Engineer: The target is a bacterial protein containing a pyruvate/ketoisovalerate oxidoreductase catalytic domain, and the starting design is a 73-residue minibinder.

Target: MKRIVFTGVGGQSVRAVSRILAMALKELDYEVTLLLDYDSSIRNQRISAYLTYGQKPIENPMIDEADVLIRLHQKGDQLVAQKTICDTGLCTDEEVPFGMMGIEKFGQAIFGNMIALGRLFRLIDIDIGHLELEKLLPRTYVKENLKAIQTGYDLNLYED

Starting design: GATIRSLRREPDGSWILEVQVDPDDSDTDSETENQAFALFGRVAAALGLNVHTFLVATNFDEELPTYTFEFGN

Modelled complex:
């Protein structure tokens, strides 16, 4: 059983990336639970997606320790994780400039979230060639989102 | 369109709202979700609640997109 957390704020597409991941895992016949936690009491609404998946039905969807935490904004949740991937400056484990890569490669920081999803697919050993990602993506920017996922999937942090 | 499938109050005082969306052929996944959130907002307002924290569970086993909101605790 694996526990994945995406955390950020409104405008960072936490809903979209977590839903795509959940649908991809269902396509691969996993049992999946997705829980979204919203806090709009402050500026830049905090959003966290708690995803648990495995081959057995999931009875407790609450996550207090993750296998992977993907932290996209300073206002996102912090929790104990075996592996943390974050935008620059947001953690000490694996920093990837997702937002800046989105701007530089695709013209908008929002595509950095799809880069992060691609990196996650690699970390959890999902072969994205076995997925019909086009059918799972939003109908807007499909080509850009596919390239952004592939970019994150192919990241090699040691070959720069 | 979004419809209420159930609305109940739990013993701890929280509300549980189940919403199902039957999207138009042109609706994106985001537009489908926004229909559910819009209905949730109208329900919360009708209950006299100013909701700014809540949980949303997505049910992937239903034929139509189905969302469960927990709020007002």
């Amino acid at each position: 059983m694996k526990r994945i957390v995406f955390t950020g704020v409104g405008g960072q597409s936490v809903r979209a990336v977590s839903r795509i991941l959940a649908m991809a895992l269902k396509e691969l016949d996993y049992e999946v639970t997705l829980l979204l936690d919203y806090d709009s009491s402050i500026r830049n609404q905090r959003i966290s997606a708690y995803l648990t998946y495995g081959q057995k039905p999931i009875e407790n969807p609450m996550i207090d320790e993750a296998d992977v935490l993907i932290r996209l904004h300073q206002k996102g949740d912090q929790l104990v994780a075996q592996k943390t991937i974050c935008d620059t400056g947001l953690c000490t484990d694996e920093e990837v400039p997702f937002g800046m890569m989105g701007i530089e490669k695709f013209g908008q920081a929002i595509f950095g979230n799809m880069i992060a999803l691609g990196r996650l697919f690699r970390l959890i050993d999902i072969d994205i060639g076995h997925l019909e990602l086009e059918k799972l993506l939003p109908r807007t920017y499909v080509k850009e989102n596919l390239k952004a996922i592939q970019t994150g999937y192919d990241l090699n942090l040691y070959e720069d | 369109g979004a419809t209420i499938r159930s609305l109940r109050r739990e013993p701890d005082g929280s509300w549980i709202l189940e919403v199902q969306v039957d999207p138009d052929d042109s609706d994106t996944d985001s537009e489908t979700e926004n229909q559910a959130f819009a209905l949730f907002g109208r329900v919360a307002a009708a209950l006299g609640l100013n909701v700014h924290t809540f949980l949303v569970a997505t049910n992937f086993d239903e034929e139509l997109p189905t969302y469960t909101f927990e709020f007002g605790n």

How does the binder sit?

Analyst: Every structure and binding outcome here is computed rather than measured. The binder's third strand pairs with a target strand, the backbones of F54 and V56 hydrogen bonding to target Y38 and L36. From its first helix, D29, E31 and E33 form salt bridges with target R19, R139 and R15 respectively, while F37 rests against target R15 and Y38. In a binder loop, F60 meets target A22, K26 and L34.

Engineer: Take the best design so far as the parent sequence for each mutation. Where does the F54L mutant land relative to it?

Analyst: Below it, by prediction. Besides pairing through its backbone, F54 lies against target Y38. With leucine there is no reliable bound pose, so its contacts are unknown. Leucine is still hydrophobic, which suggests that the size or flat face of the ring matters beside this tyrosine.

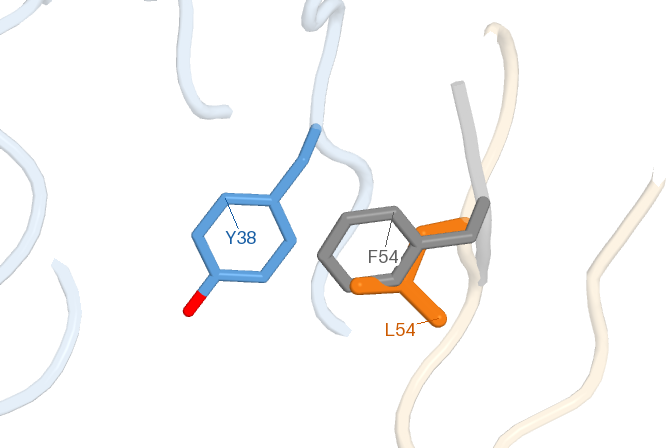
F54L beside target Y38, with the old side chain in gray, the new one in orange and the target in blue. In every panel, a dashed line is a polar contact in that particular model; some don't hold up in repeat predictions, and the text doesn't count them.

Engineer: Is F54I expected to keep, gain or lose binding?

Analyst: It is likely to lose binding. Isoleucine generally suits strands, yet this mutant cannot be placed with confidence either. Both aliphatic replacements fall short, strengthening the inference that target Y38 prefers an aromatic neighbor here.

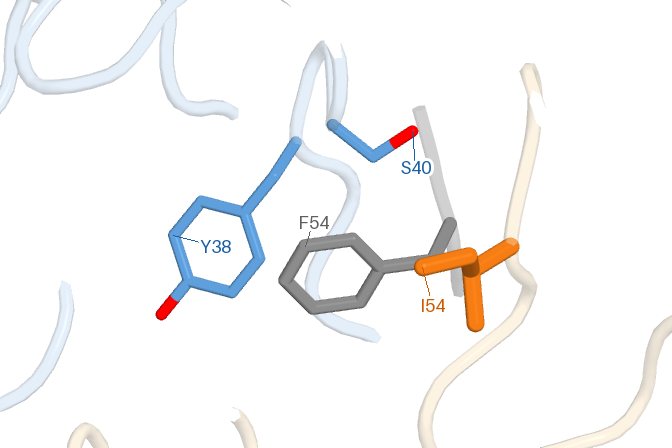
F54I with target Y38 and S40.

Engineer: Does V56F make the binder less sticky toward the target?

Analyst: Yes, it is predicted to be less sticky. V56 pairs with the backbone of target L36 and touches target Y38, whereas the mutant has no dependable pose. A bulky ring may crowd the paired strands where a compact valine fits.

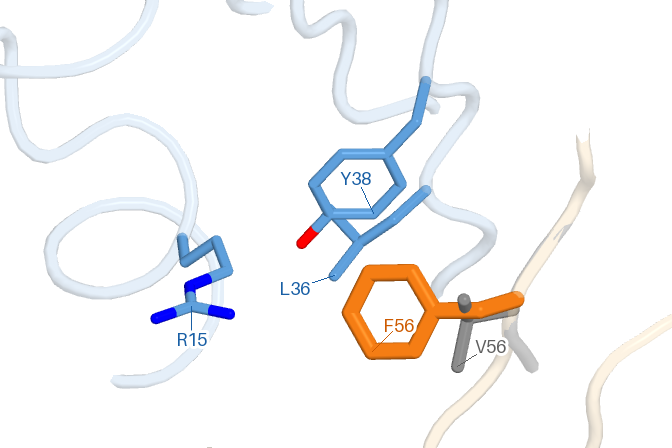
V56F laid onto the parent sequence's pose, with target R15, L36 and Y38.

Engineer: Where does F37V rank against the parent sequence?

Analyst: Lower in the predictions. The phenylalanine reaches from the first helix to target R15 and Y38, and aromatic rings can lie favorably against both arginine and tyrosine. Valine is probably too short to do the same, though the mutant's placement is too uncertain to show it.

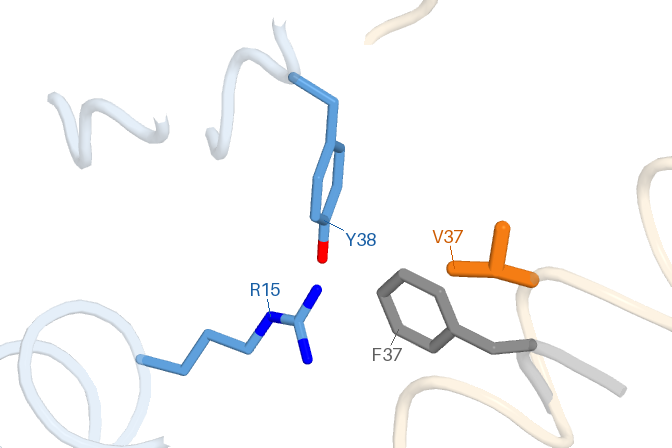
F37V with target R15 and Y38.

Engineer: Should F60L keep, gain or lose binding?

Analyst: It is expected to lose binding. F60 lies against A22 and K26 on a target helix and L34 on a target strand. Leucine yields no trustworthy pose, perhaps because it covers less of that largely nonpolar patch. The starting design remains the parent sequence.

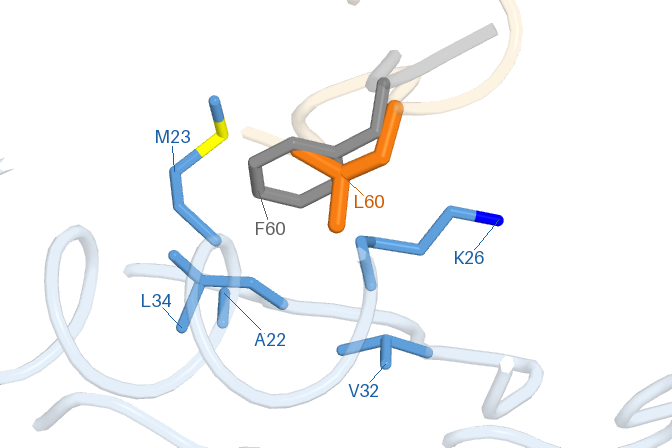
F60L with target A22, M23, K26, V32 and L34.

Engineer: Is the binder less sticky with T58Y?

Analyst: No, it is predicted to be far stickier, and this mutant becomes the parent sequence. The threonine, on the third strand, only grazes target L34. Tyrosine lies against target R19, L34 and L36, and its backbone hydrogen bonds to that of L34. Binder F60 also gains target V32, although V56 loses target Y38. The ring probably fills unused space while helping to extend the strand pairing.

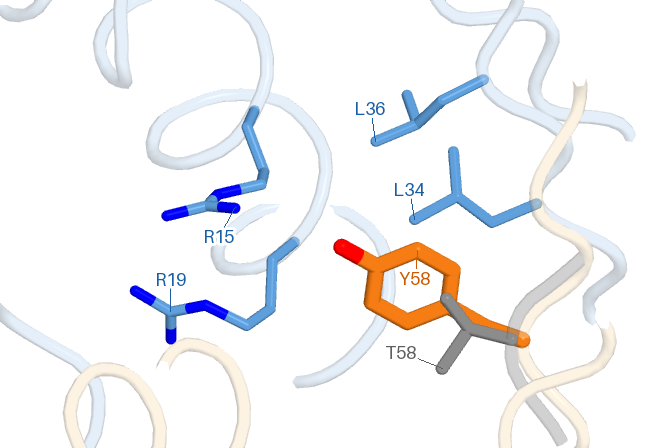
T58Y with target R15, R19, L34 and L36.

Engineer: Where does F37L land relative to this new parent sequence?

Analyst: Far below it, as computed. Leucine only brushes target R15 and Y38, where phenylalanine sits snugly. Other contacts shift too: binder D29 gains a salt bridge to target R19, while binder E31 loses its own to target R139. Together with F37V, this suggests that hydrophobicity cannot replace the ring's reach and shape.

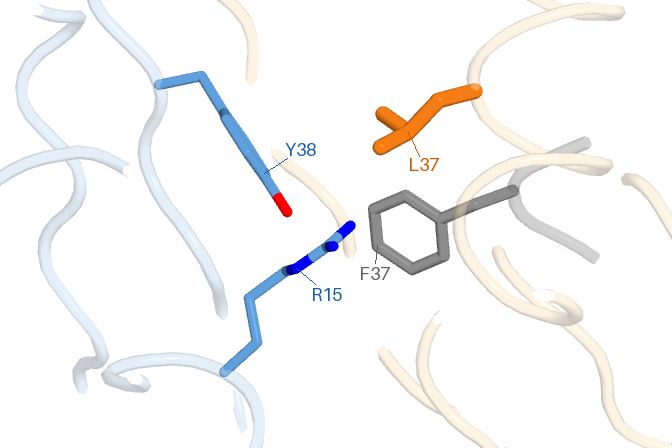
F37L with target R15 and Y38.

Engineer: Is E31R likely to keep, gain or lose binding?

Analyst: The prediction is a loss. Binder E31 rests against target R139 and forms a salt bridge with it. The mutation puts a positive charge beside that arginine, presumably turning attraction into repulsion.

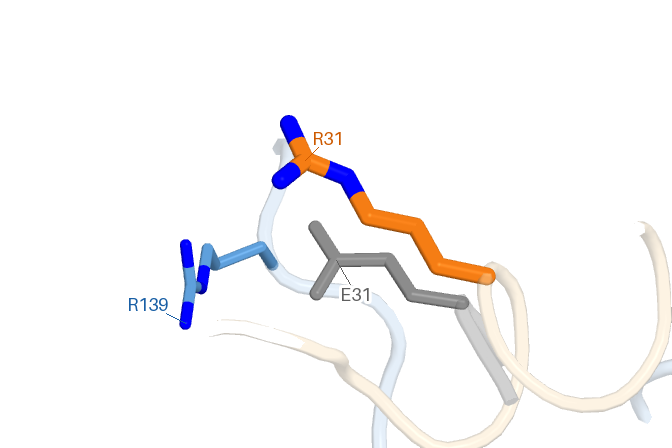
E31R with target R139.

Engineer: Does stickiness drop with F60V?

Analyst: Yes, the predicted drop is large. In the parent sequence, F60 spans target A22, M23, K26, V32 and L34. With valine, no convincing bound arrangement emerges. As with leucine, the likely explanation is that a smaller, nonaromatic side chain cannot fill the space between the target's helix and strand.

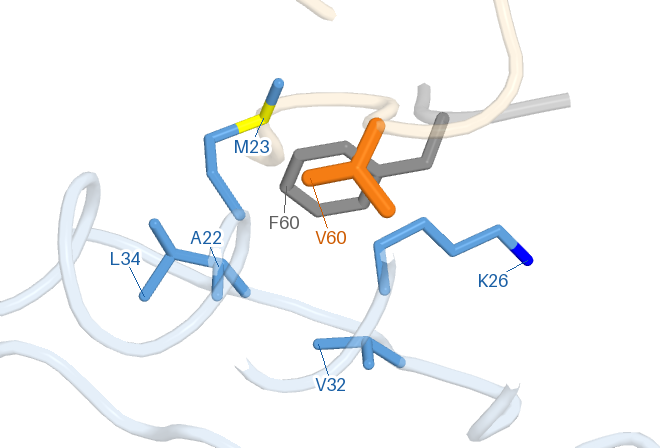
F60V with target A22, M23, K26, V32 and L34.

Engineer: How does T28Y compare with the parent sequence?

Analyst: Its predicted rank is lower. T28, in a binder loop, touches target R139. Tyrosine keeps that contact and adds target K135, and binder L55 picks up target L35, but the backbone hydrogen bond linking binder S26 to target R139 disappears. The larger residue may disturb the loop enough to outweigh the added packing.

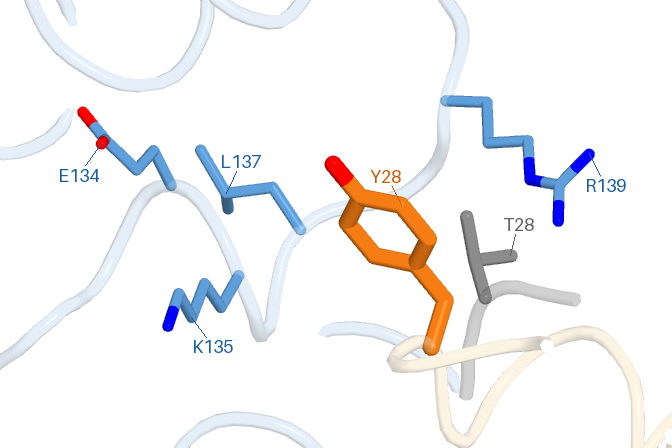
T28Y with target E134, K135, L137 and R139.

Engineer: Would T53H keep, gain or lose binding?

Analyst: It is expected to gain binding, and it joins T58Y in the parent sequence. On the third strand, threonine rests against target D39. Histidine retains that contact and adds a hydrogen bond to target D37. Its ring nitrogens can donate to a carboxylate from farther out than threonine's hydroxyl, which plausibly suits this acidic stretch.

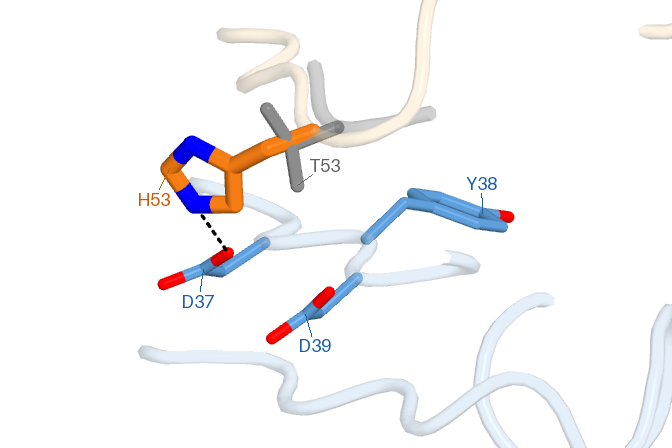
T53H with target D37, Y38 and D39.

Engineer: Does V51Q leave the binder less sticky?

Analyst: No, it is modelled as about equally sticky, and V51 stays. Valine and glutamine both merely skim target S40 from this loop position, so the change in polarity probably has little to act on. Binder D29 gains contact with target R19, without evident benefit.

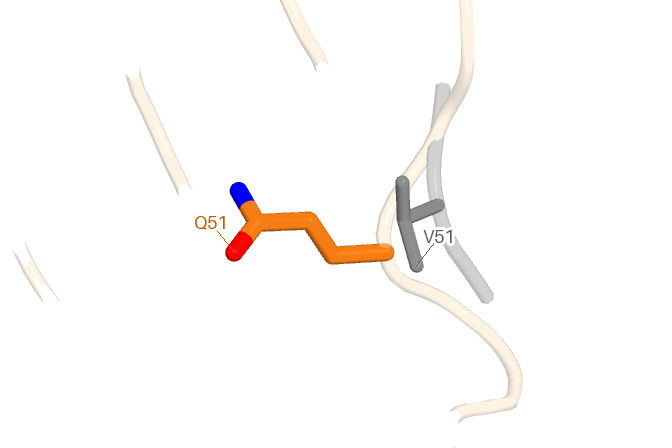
V51Q, with no target residue close enough to be drawn.

Engineer: Where does H52N land?

Analyst: On par with the parent sequence in the predictions, so H52 stays. Either residue in this loop hydrogen bonds with target S40 and touches target S41. That bonding involves backbone atoms, which may be why swapping one polar side chain for another matters little.

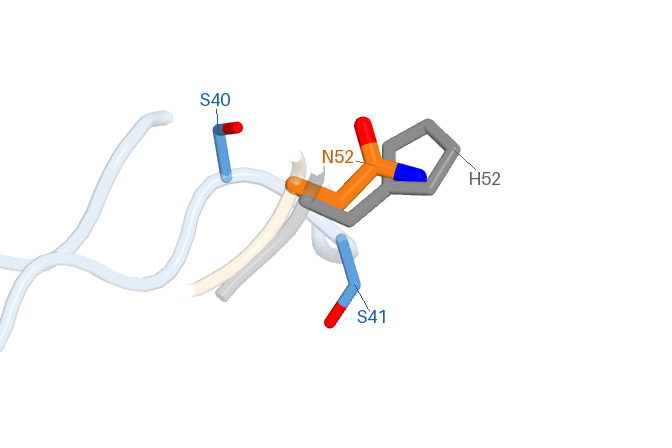
H52N with target S40 and S41.

Engineer: Is L55R expected to keep, gain or lose binding?

Analyst: It is likely to keep it, and the mutation is not carried forward. Leucine on the third strand lies against target D37. Arginine does too and adds a salt bridge, while binder S30 gains contact with target P138. The contacts alone don't explain the tie. Possibly the cost of ordering arginine and stripping water from the charges cancels their attraction.

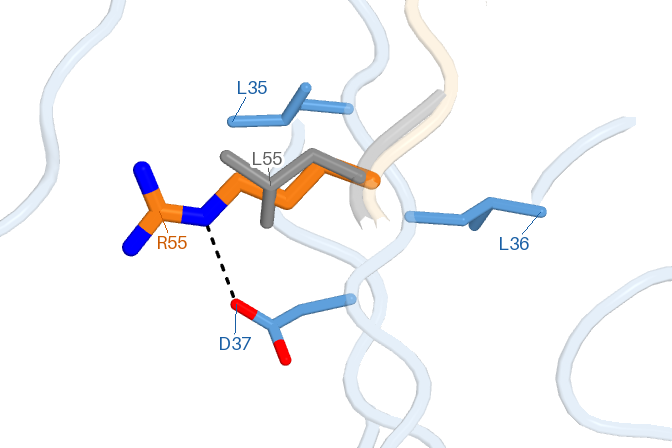
L55R with target L35, L36 and D37.

Engineer: With H53Y, does the binder become less sticky?

Analyst: Yes, far less sticky by prediction. Tyrosine still touches target D39, but it hydrogen bonds to target S41 in place of target D37. Threonine also lacks the bond to D37 and also ranks below histidine, so that particular partner seems to matter. Tyrosine's hydroxyl may extend too far to meet it.

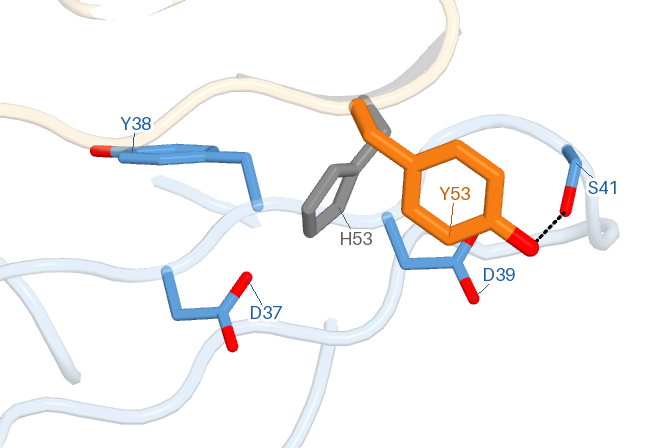
H53Y with target D37, Y38, D39 and S41.

Engineer: Where does F37R stand against the parent sequence?

Analyst: Far below it in predicted binding. Arginine keeps contact with target Y38 but brings its positive charge close to target R15, where the neutral ring sits. Binder V56 also loses its packing against target L36, and gains elsewhere, including a salt bridge from binder D29 to target R19, do not compensate. Repulsion probably contributes, though the valine and leucine mutants suggest that losing the ring is costly in itself.

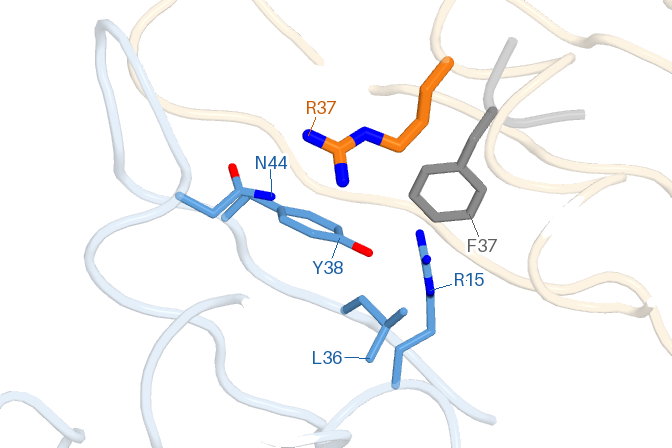
F37R with target R15, L36, Y38 and N44.

Engineer: Should S30E keep, gain or lose binding?

Analyst: It is predicted to gain binding, and it enters the parent sequence. Serine on the first helix hardly reaches target R19. Glutamate lies against both target R19 and P138, and binder E33 also settles against R19. The longer side chain probably closes a gap. Its negative charge may suit this arginine-rich surface, although E30 itself shows no salt bridge.

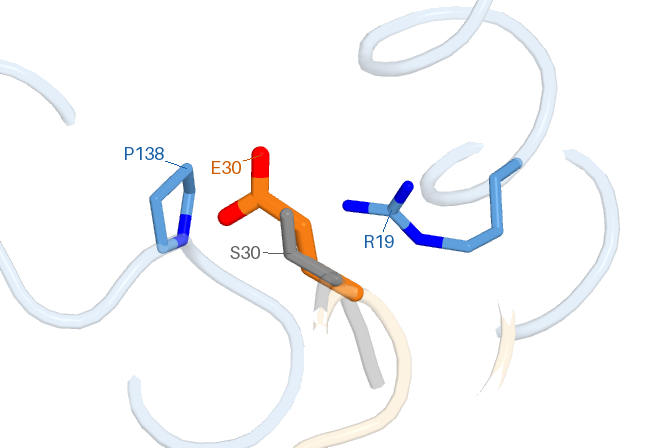
S30E with target R19 and P138.

Engineer: Does Y58I make the binder less sticky?

Analyst: Yes, it is computed to be far less sticky, so Y58 stays. Isoleucine preserves the backbone hydrogen bond and packing with target L34, but loses target L36. Binder E30 also loses target R19, while binder D61 gains a salt bridge to target K26. Since the backbone pairing survives, the tyrosine side chain appears to supply much of this position's value, consistent with threonine also ranking far below it.

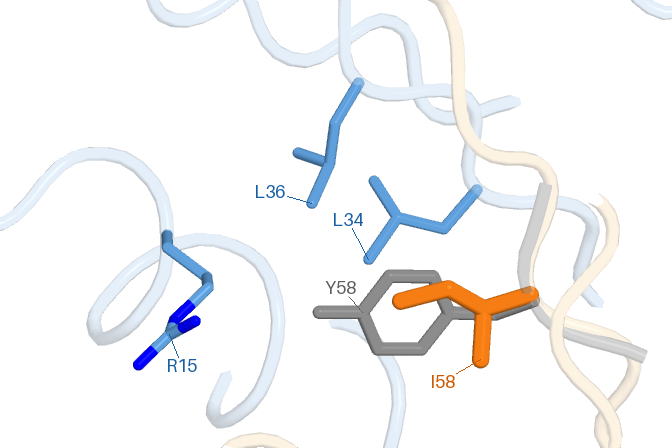
Y58I with target R15, L34 and L36.

Engineer: Which design ranks highest overall?

Analyst: S30E+T53H+Y58 describes its changed positions, making it the S30E+T53H+T58Y mutant. Its predicted binding is far better than that of the starting design, and its interface is modelled with confidence.

Its sequence is: GATIRSLRREPDGSWILEVQVDPDDSDTDEETENQAFALFGRVAAALGLNVHHFLVAYNFDEELPTYTFEFGN

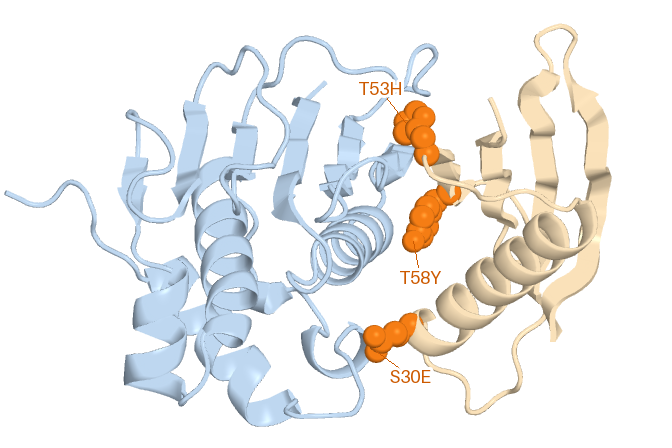
The whole final complex, with the target in pale blue, the binder in pale orange and the side chains of S30E+T53H+T58Y as orange spheres.

Engineer: What does this target want from a binder?

Analyst: The predictions favor backbone pairing along target L34 to S40, supported by aromatic side chains. On the binder, these are F54 against target Y38, F37 against target R15 and Y38, Y58 over target L34 and L36, and F60 in the patch around target A22, M23 and V32. Within the strand, they favor compact valine at position 56 and histidine at 53, where it can hydrogen bond to target D37.

They also favor an acidic first helix facing the target's arginines. Binder E30 lies against target R19 and P138, and binder E31 pairs with target R139. Binder E33 forms salt bridges to target R15 and R19, though no mutant tests it. Binder positions 51, 52 and 55 tolerate the replacements tried.

The predictions disfavor trading those aromatic rings for smaller aliphatic side chains, or putting arginine at binder position 31 or 37, next to the target's own positive charges. Nor does a large ring help everywhere: tyrosine at 28 or 53 and phenylalanine at 56 all lower predicted binding. Added bulk is favored where it reaches more of the target while leaving the existing hydrogen bonds in place.